Interviewer: How does a small helical protein grip a site that mixes aromatic rings, charged side chains and loops? The target is a low molecular weight phosphatase family protein from Coraliomargarita sinensis.

Target: MNDSPGILFLCTANYYRSRFAELYFNHLADLEGLAVRADSAGLEMAKWRSYNPGDLSVHTVTALAELGVALDEPYRAPRQFDPDRSRGQRLIALSQSEHRPMVQRLFPDVLDQVEFWGVEDVEFEHPETAVKLMKESIERCIEDYK

Starting 78-residue minibinder: SEEEEKEEAEKLLKSFIEQLKELLNDPNSTPKQVEKVIFEFNRIFHKIENTELLDEFFSLTKKLAEKLGDPILTHYVP

Predicted structure:
């Protein structure tokens, strides 16, 4: 068993952003020979599931492919965040402005445990910028495990 | 206030729905025009509680994806 706590990346629906973070982090961990692994979940996955076709955003697949990360189908389905099943994990929510109020409303007991990054929704006007911010944040994060 | 932000988001979503209806009826509409509306929606989606409006918005984006032959328009980012 890996004694180091794993990472759980959080976004709203677990369809795009937190899936990118999980997959890119794990790619880097593999390249560095690290045992640490990331997973991901959505703070309100159940609310958004019926609106998102398939199991993974084409935007996640495209962004990872541009970074040289190939994915094998089938992709796993989005998952709902369950704080009881995430005990001991390092919780990282990607957008403080979007996700902090969401955690406060839905999961107030874990609010003080969640680390909030600054990957804000305004970056969707420039998708290349949003991917760049996530990429840089993940690369900075993995340095903690080297 | 949080209530004022939710009311403003709902008003914006109604406007986005009307814009998508106009694009659906416009024989010259383009995927880029639809994407612009989707990007604006992405700024406010987390404030929307009215699922009837969400259902309508996403029904329109599905129709536009089919009309324009661009299935990517259905891969939105909440």
């Amino acid at each position: 068993m890996n004694d180091s706590p794993g990472i759980l990346f959080l976004c709203t629906a677990n369809y795009y952003r937190s899936r990118f973070a999980e997959l890119y982090f794990n790619h880097l961990a593999d390249l560095e020979g690290l045992a640490v692994r990331a997973d991901s979940a959505g703070l309100e996955m159940a609310k958004w599931r019926s609106y998102n076709p398939g199991d993974l955003s084409v935007h996640t697949v495209t962004a990872l492919a541009e970074l040289g990360v190939a994915l094998d189908e089938p992709y796993r389905a989005p998952r709902q965040f369950d704080p009881d099943r995430s005990r001991g994990q390092r919780l990282i929510a990607l957008s403080q402005s979007e996700h902090r109020p969401m955690v406060q409303r839905l999961f107030p007991d874990v609010l003080d445990q969640v680390e909030f990054w600054g990957v804000e929704d305004v970056e969707f006007e420039h998708p290349e910028t949003a991917v760049k911010l996530m990429k840089e944040s993940i690369e900075r994060c993995i340095e903690d495990y080297k | 206030s949080e209530e004022e932000e939710k009311e403003e988001a709902e008003k914006l979503l109604k406007s986005f729905i009307e814009q998508l209806k106009e694009l659906l009826n416009d024989p010259n509409s383009t995927p880029k025009q639809v994407e612009k509306v989707i990007f604006e929606f992405n700024r406010i989606f987390h404030k929307i509680e009215n699922t009837e409006l969400l259902d309508e918005f996403f029904s329109l984006t599905k129709k536009l994806a089919e009309k324009l032959g661009d299935p990517i328009l259905t891969h939105y980012v909440p």

Designer: Every structure and binding effect here is computed, not measured. The binder's second and third helices flank target Trp48 and Tyr51, the second also reaching Glu98 and Pro127. Its C-terminal tail lies along target Tyr15, Tyr16, Pro53, Val58 and His59.

Interviewer: Is L54F+F58Q worth pursuing for binding?

Designer: No, it is predicted to bind worse. In the binder's third helix, Phe54 keeps leucine's contacts with target Trp48 and Tyr51. Gln58 hydrogen-bonds to the Tyr51 backbone but gives up Trp48, as does binder Phe41. Less cover for that large ring may be the cost.

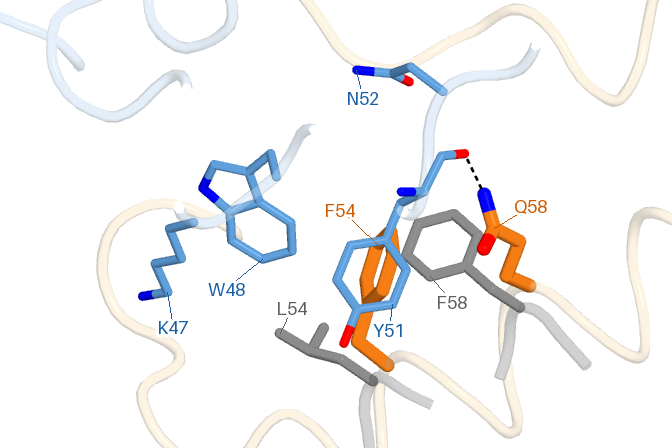
L54F+F58Q beside target Trp48 and Tyr51, with old side chains gray, new ones orange and target residues blue. Throughout, dashed lines are the polar contacts of just the one model drawn; a bond that most other predictions lack is treated as absent in the text.

Interviewer: Will F41I+I72L+P78E let the binder engage the target more strongly?

Designer: No, far less strongly in the prediction. Ile41, in the second helix, loses target Trp48, while Leu72 still rests on Val58. At the tail's tip, Glu78 forms a salt bridge with target Arg17 but sits near Glu98, where repulsion could offset that attraction.

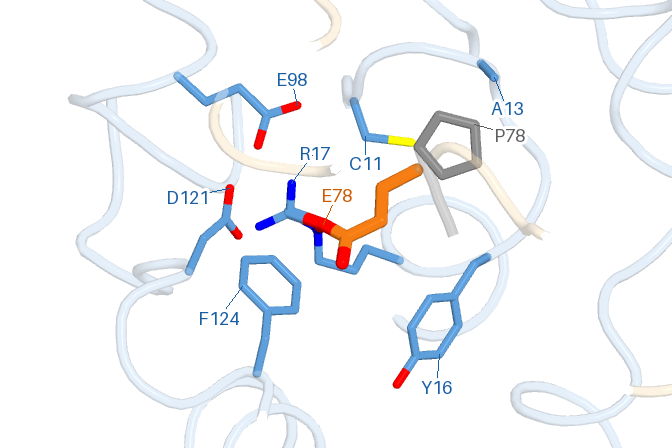
P78E near target Cys11, Arg17 and Glu98.

Interviewer: Would L12N+T51K be expected to bind less well than the starting design?

Designer: No, it is expected to bind better, and becomes the working design. The contacts don't explain why. Binder position 12, in the first helix, has no lasting target contact either way, and binder Lys51, like the threonine, only grazes target Tyr51. Binder Phe41 even loses Trp48.

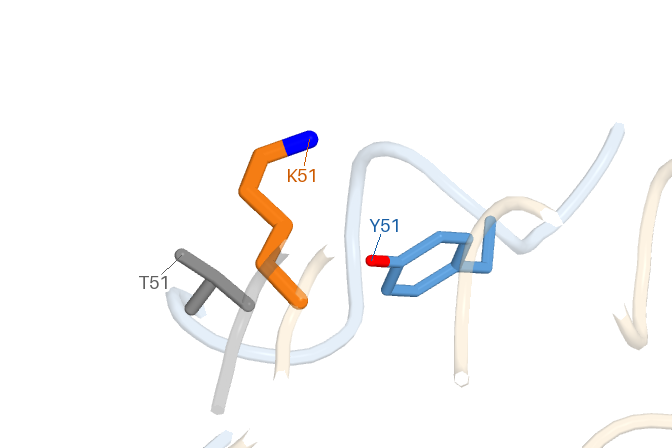
Binder mutation T51K beside target Tyr51.

Interviewer: True or false: compared with the working design, F45P+H75Y+V77I changes binding very little.

Designer: False; predicted binding deteriorates sharply. Pro45 keeps target Trp48 but loses Thr12 and Glu98, and proline, lacking an amide hydrogen, may disturb the second helix. Tyr75 retains packing on target Pro53 and Val58 but loses histidine's hydrogen bonds to Tyr15 and the Val58 backbone. Ile77 moves from target Asn52 to Tyr16.

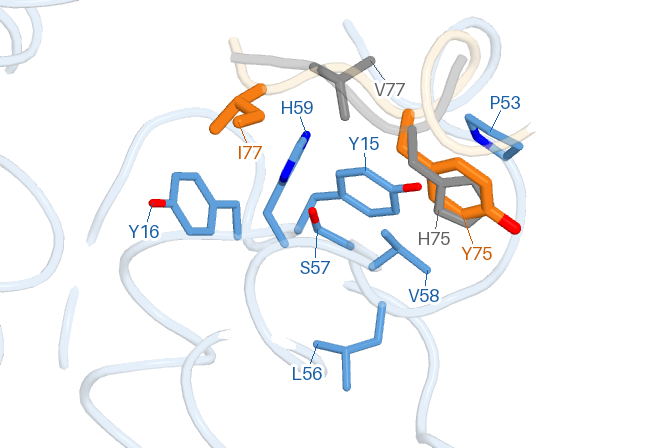
H75Y+V77I near target Tyr15, Tyr16, Pro53 and Val58.

Interviewer: Sort E2R+H46N+P78L into one of three bins: stronger binder, weaker binder, or no change.

Designer: Weaker binder, as predicted. Arg2 brings a positive charge near target Arg105, and Asn46 merely brushes Glu98, on which histidine packs. Leu78 gains contact with target Ala13 and Trp48, apparently too little to compensate, while binder Val77 leaves Asn52.

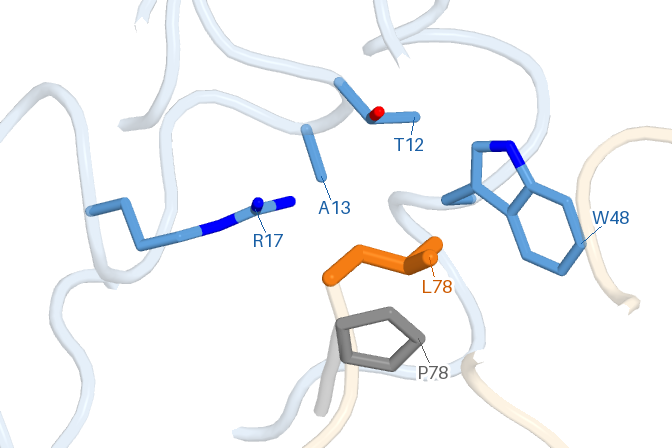
P78L near target Ala13, Arg17 and Trp48.

Interviewer: Does D55M+T74M+P78F merit pursuing?

Designer: No, predicted binding is far worse. Methionine cannot replace the hydrogen bond from binder Asp55 to target Tyr51, and the tail gains bulk at two lightly touching positions. The mutant cannot be placed reliably on the target, so its new contacts are unknown.

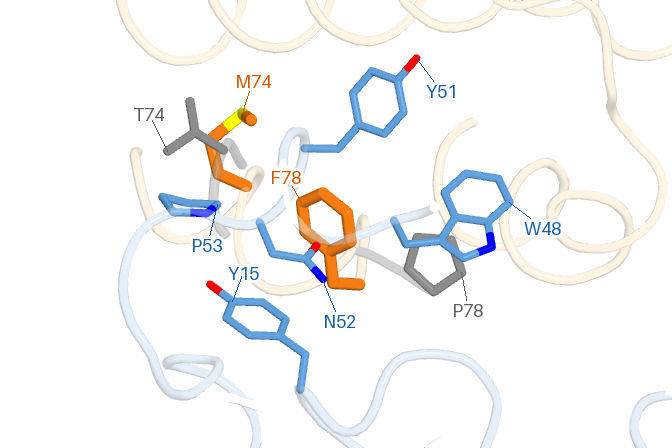
P78F and T74M laid onto the working design's pose, near target Trp48, Tyr51 and Pro53.

Interviewer: Will F16Y+H46Q strengthen the grip?

Designer: No, the modelled grip is weaker. Binder position 16 stays clear of the target, while Gln46 trades target Glu98 for Met102. Binder Phe41 and Phe45 gain Trp48 and Met102 respectively, so the contacts give no clear explanation. The added hydroxyl might unsettle the binder's own packing.

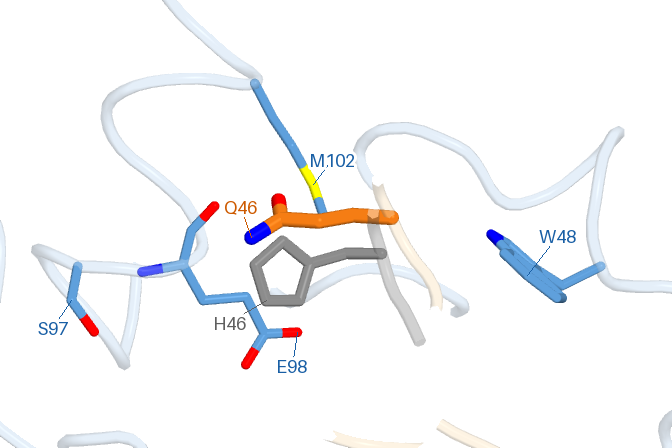
H46Q near target Glu98 and Met102.

Interviewer: Would E49I+K51T+F58V bind less well than the working design?

Designer: Yes, much less well, by prediction. Ile49, in the loop between helices, loses a glancing contact with target Lys47, and K51T undoes a mutation carried forward. Binder Val58 keeps target Tyr51 but no longer reaches Trp48, which suggests that the phenylalanine's size matters.

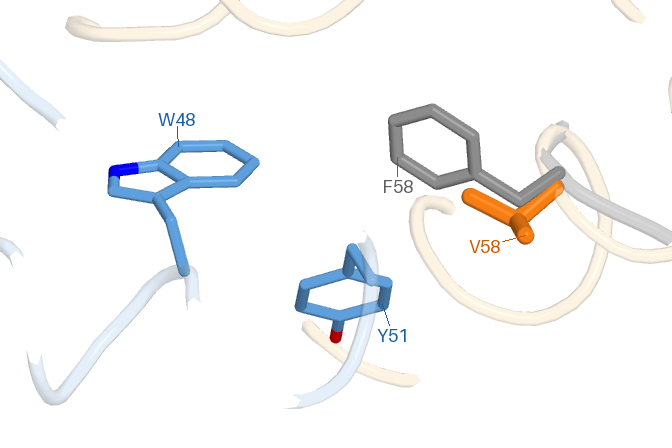
Binder mutation F58V beside target Trp48 and Tyr51.

Interviewer: True or false: H46Q+I72A+V77G hardly changes binding.

Designer: False; predicted binding improves, and this becomes the working design. Gln46 now packs on both target Glu98 and Met102. Ala72 exchanges packing on Val58 for a backbone hydrogen bond to His59, and Gly77 only skims the surface. Binder Phe41 regains Trp48, Phe45 adds Met102 and Pro78 meets Thr12. Smaller side chains may let the tail settle closer, but no mutation earns the credit alone; H46Q also appears in a weaker mutant.

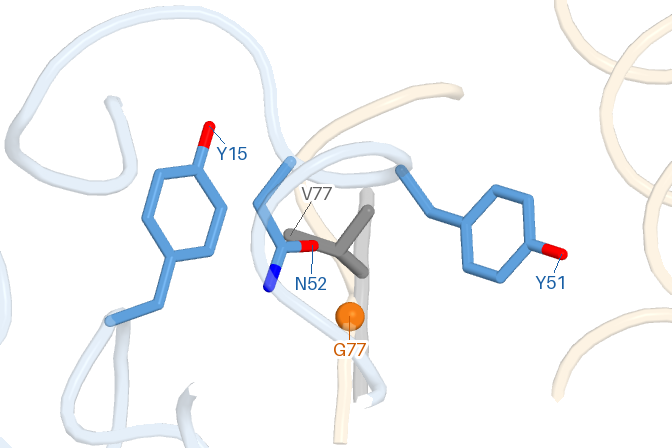
V77G near target Tyr15, Tyr51 and Asn52.

Interviewer: Which bin for F45E+Y76N: stronger, weaker or no change?

Designer: A weaker predicted binder. Glu45 keeps target Trp48 and hydrogen-bonds to Thr12, but loses Met102 and puts a negative charge near target Glu44 and Glu98. In the tail, Asn76 hydrogen-bonds to His59, whereas tyrosine packs on both His59 and Pro127. The new polar contacts seem not to repay the repulsion and lost packing.

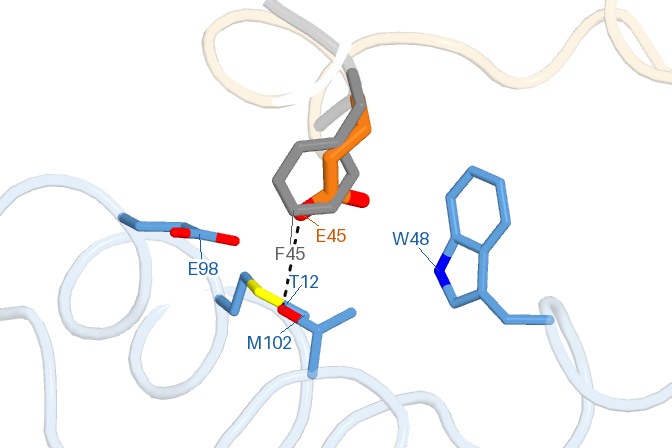
F45E among target Thr12, Trp48, Glu98 and Met102.

Interviewer: Is E5M+K47Y worth following up?

Designer: Not for binding; the prediction is essentially unchanged, so the working design stays. These binder positions, in the first and second helices, make no sustained target contact before or after, which probably explains the tolerance.

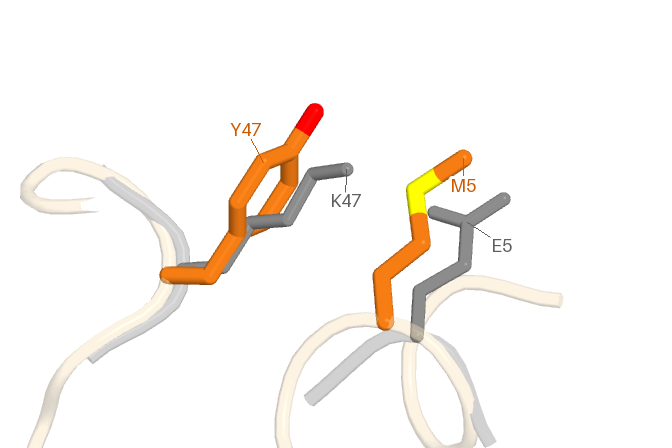
Binder mutations K47Y and E5M, with no target residue close enough to be drawn.

Interviewer: Will A72H+T74Y+H75L engage the target more strongly?

Designer: No, computed binding is far weaker. His72 keeps the backbone hydrogen bond to target His59 and adds packing there, and Tyr74 stays on Pro53. Leu75, however, loses histidine's hydrogen bonds to target Tyr15, Ser57 and Val58, along with its close packing. That is the likeliest cause, since leucine offers neither a flat ring nor polar side-chain atoms.

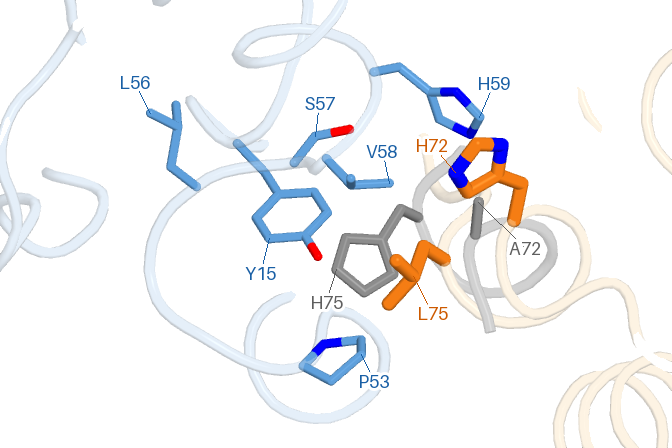
H75L and A72H near target Tyr15, Ser57, Val58 and His59.

Interviewer: Would F45R+F58I+T74P bind less well than the working design?

Designer: Yes, it is predicted to bind far less well. Arg45 forms a salt bridge with target Glu98 and a hydrogen bond to Thr12, but approaches the positive Arg17. Ile58 loses target Trp48, and Pro74 loosens from Pro53. The binder shifts: its Tyr76 reaches Trp48 and Asn52, while its His75 loses Pro53 and the hydrogen bonds to Tyr15 and Ser57. With so much moving, the blame cannot be apportioned.

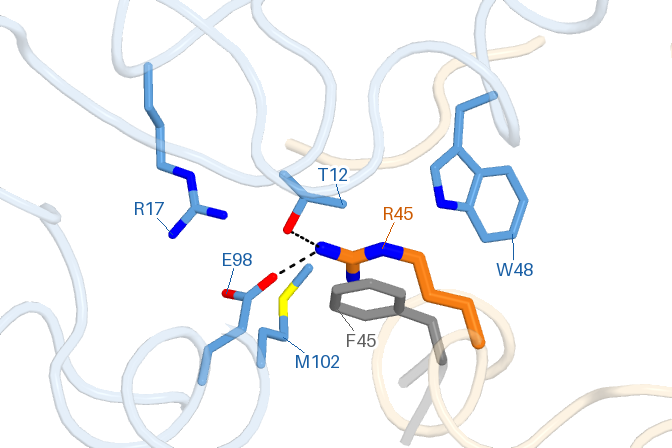
F45R near target Thr12, Arg17, Trp48 and Glu98.

Interviewer: True or false: K51Y+T74I+H75T makes little difference.

Designer: False; modelled binding deteriorates. Binder Tyr51 gains contact with target Lys47, and Ile74 stays on Pro53. Thr75 keeps the backbone hydrogen bond to target Ser57 and adds a hydrogen bond to His59, but loses those to Tyr15 and Val58, plus packing on Pro53. Threonine seems only a partial substitute for histidine.

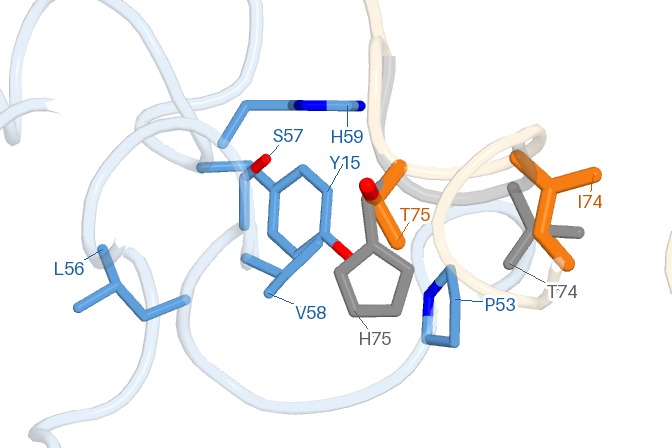
H75T and T74I near target Tyr15, Pro53, Ser57 and His59.

Interviewer: Stronger, weaker or no change: where does E40A+F45A+K47Y go?

Designer: No predicted change, so the working design stands. Ala45 loses target Thr12, Glu98 and Met102, but keeps Trp48 and gains a backbone hydrogen bond to target Lys47. Binder Gln46 adds one to the Glu98 backbone, while Ala40 and Tyr47 just brush target Phe124 and Pro101. These gains may compensate, and the ring at 45 appears dispensable in this combination.

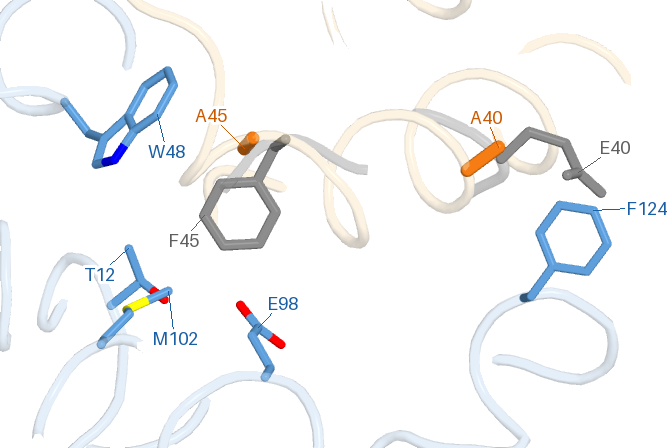
F45A and E40A near target Trp48, Glu98, Met102 and Phe124.

Interviewer: Is F39M+A72Y worth pursuing?

Designer: No, it is expected to bind worse. Met39, in the second helix, keeps target Pro127 and adds Phe124. Tyr72 keeps the backbone hydrogen bond to His59 and adds Val58. These gains don't explain the decline, though a more flexible side chain at 39 or crowding at 72 might.

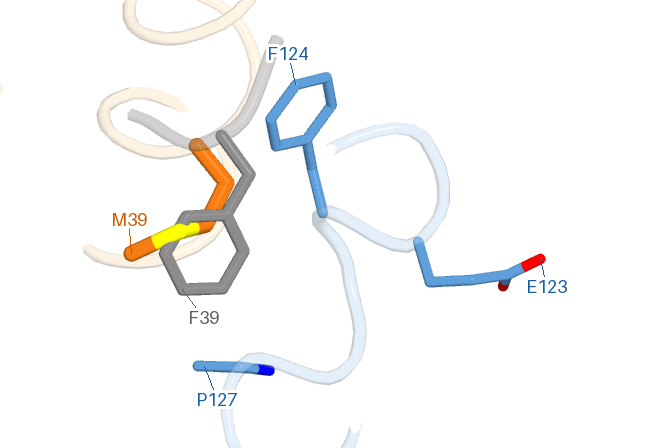
F39M near target Phe124 and Pro127.

Interviewer: Which design comes out best overall?

Designer: The one carrying L12N+H46Q+T51K+I72A+V77G. It is predicted to bind far better than the start, with a confidently modelled interface.

Final sequence: SEEEEKEEAEKNLKSFIEQLKELLNDPNSTPKQVEKVIFEFNRIFQKIENKELLDEFFSLTKKLAEKLGDPALTHYGP

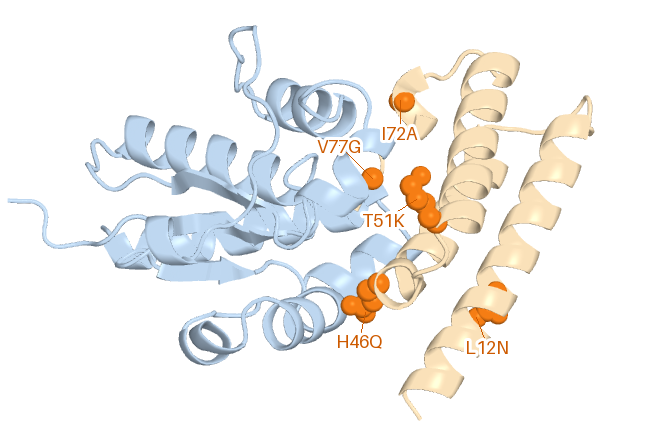
The whole final complex, with the target pale blue, the binder pale orange and side chains that differ from the start as orange spheres.

Interviewer: What does this target want from a binder?

Designer: Every mutant combines mutations, so the preferences are inferences. The predictions favor hydrophobic cover for target Trp48 and Tyr51 from binder Phe41, Leu54 and Phe58, with Asp55 hydrogen-bonding to Tyr51. Every mutant with a smaller side chain at 58 loses that position's Trp48 contact and fares worse.

In the tail, they favor His75, whose polar ring both packs and hydrogen-bonds among target Tyr15, Pro53, Ser57 and Val58. Small residues at 72 and 77 accompany a close fit, with Tyr76 on target His59 and Pro127, and Pro78 against Thr12 and Trp48. Along the second helix, Phe39 covers target Pro127 and Gln46 spans Glu98 and Met102, while position 45 can take phenylalanine or, in one combination, alanine.

The predictions argue against proline at 45, bulk at 72, and charges at 45 or 78, where attraction to target Arg17 or Glu98 can bring repulsion from the other.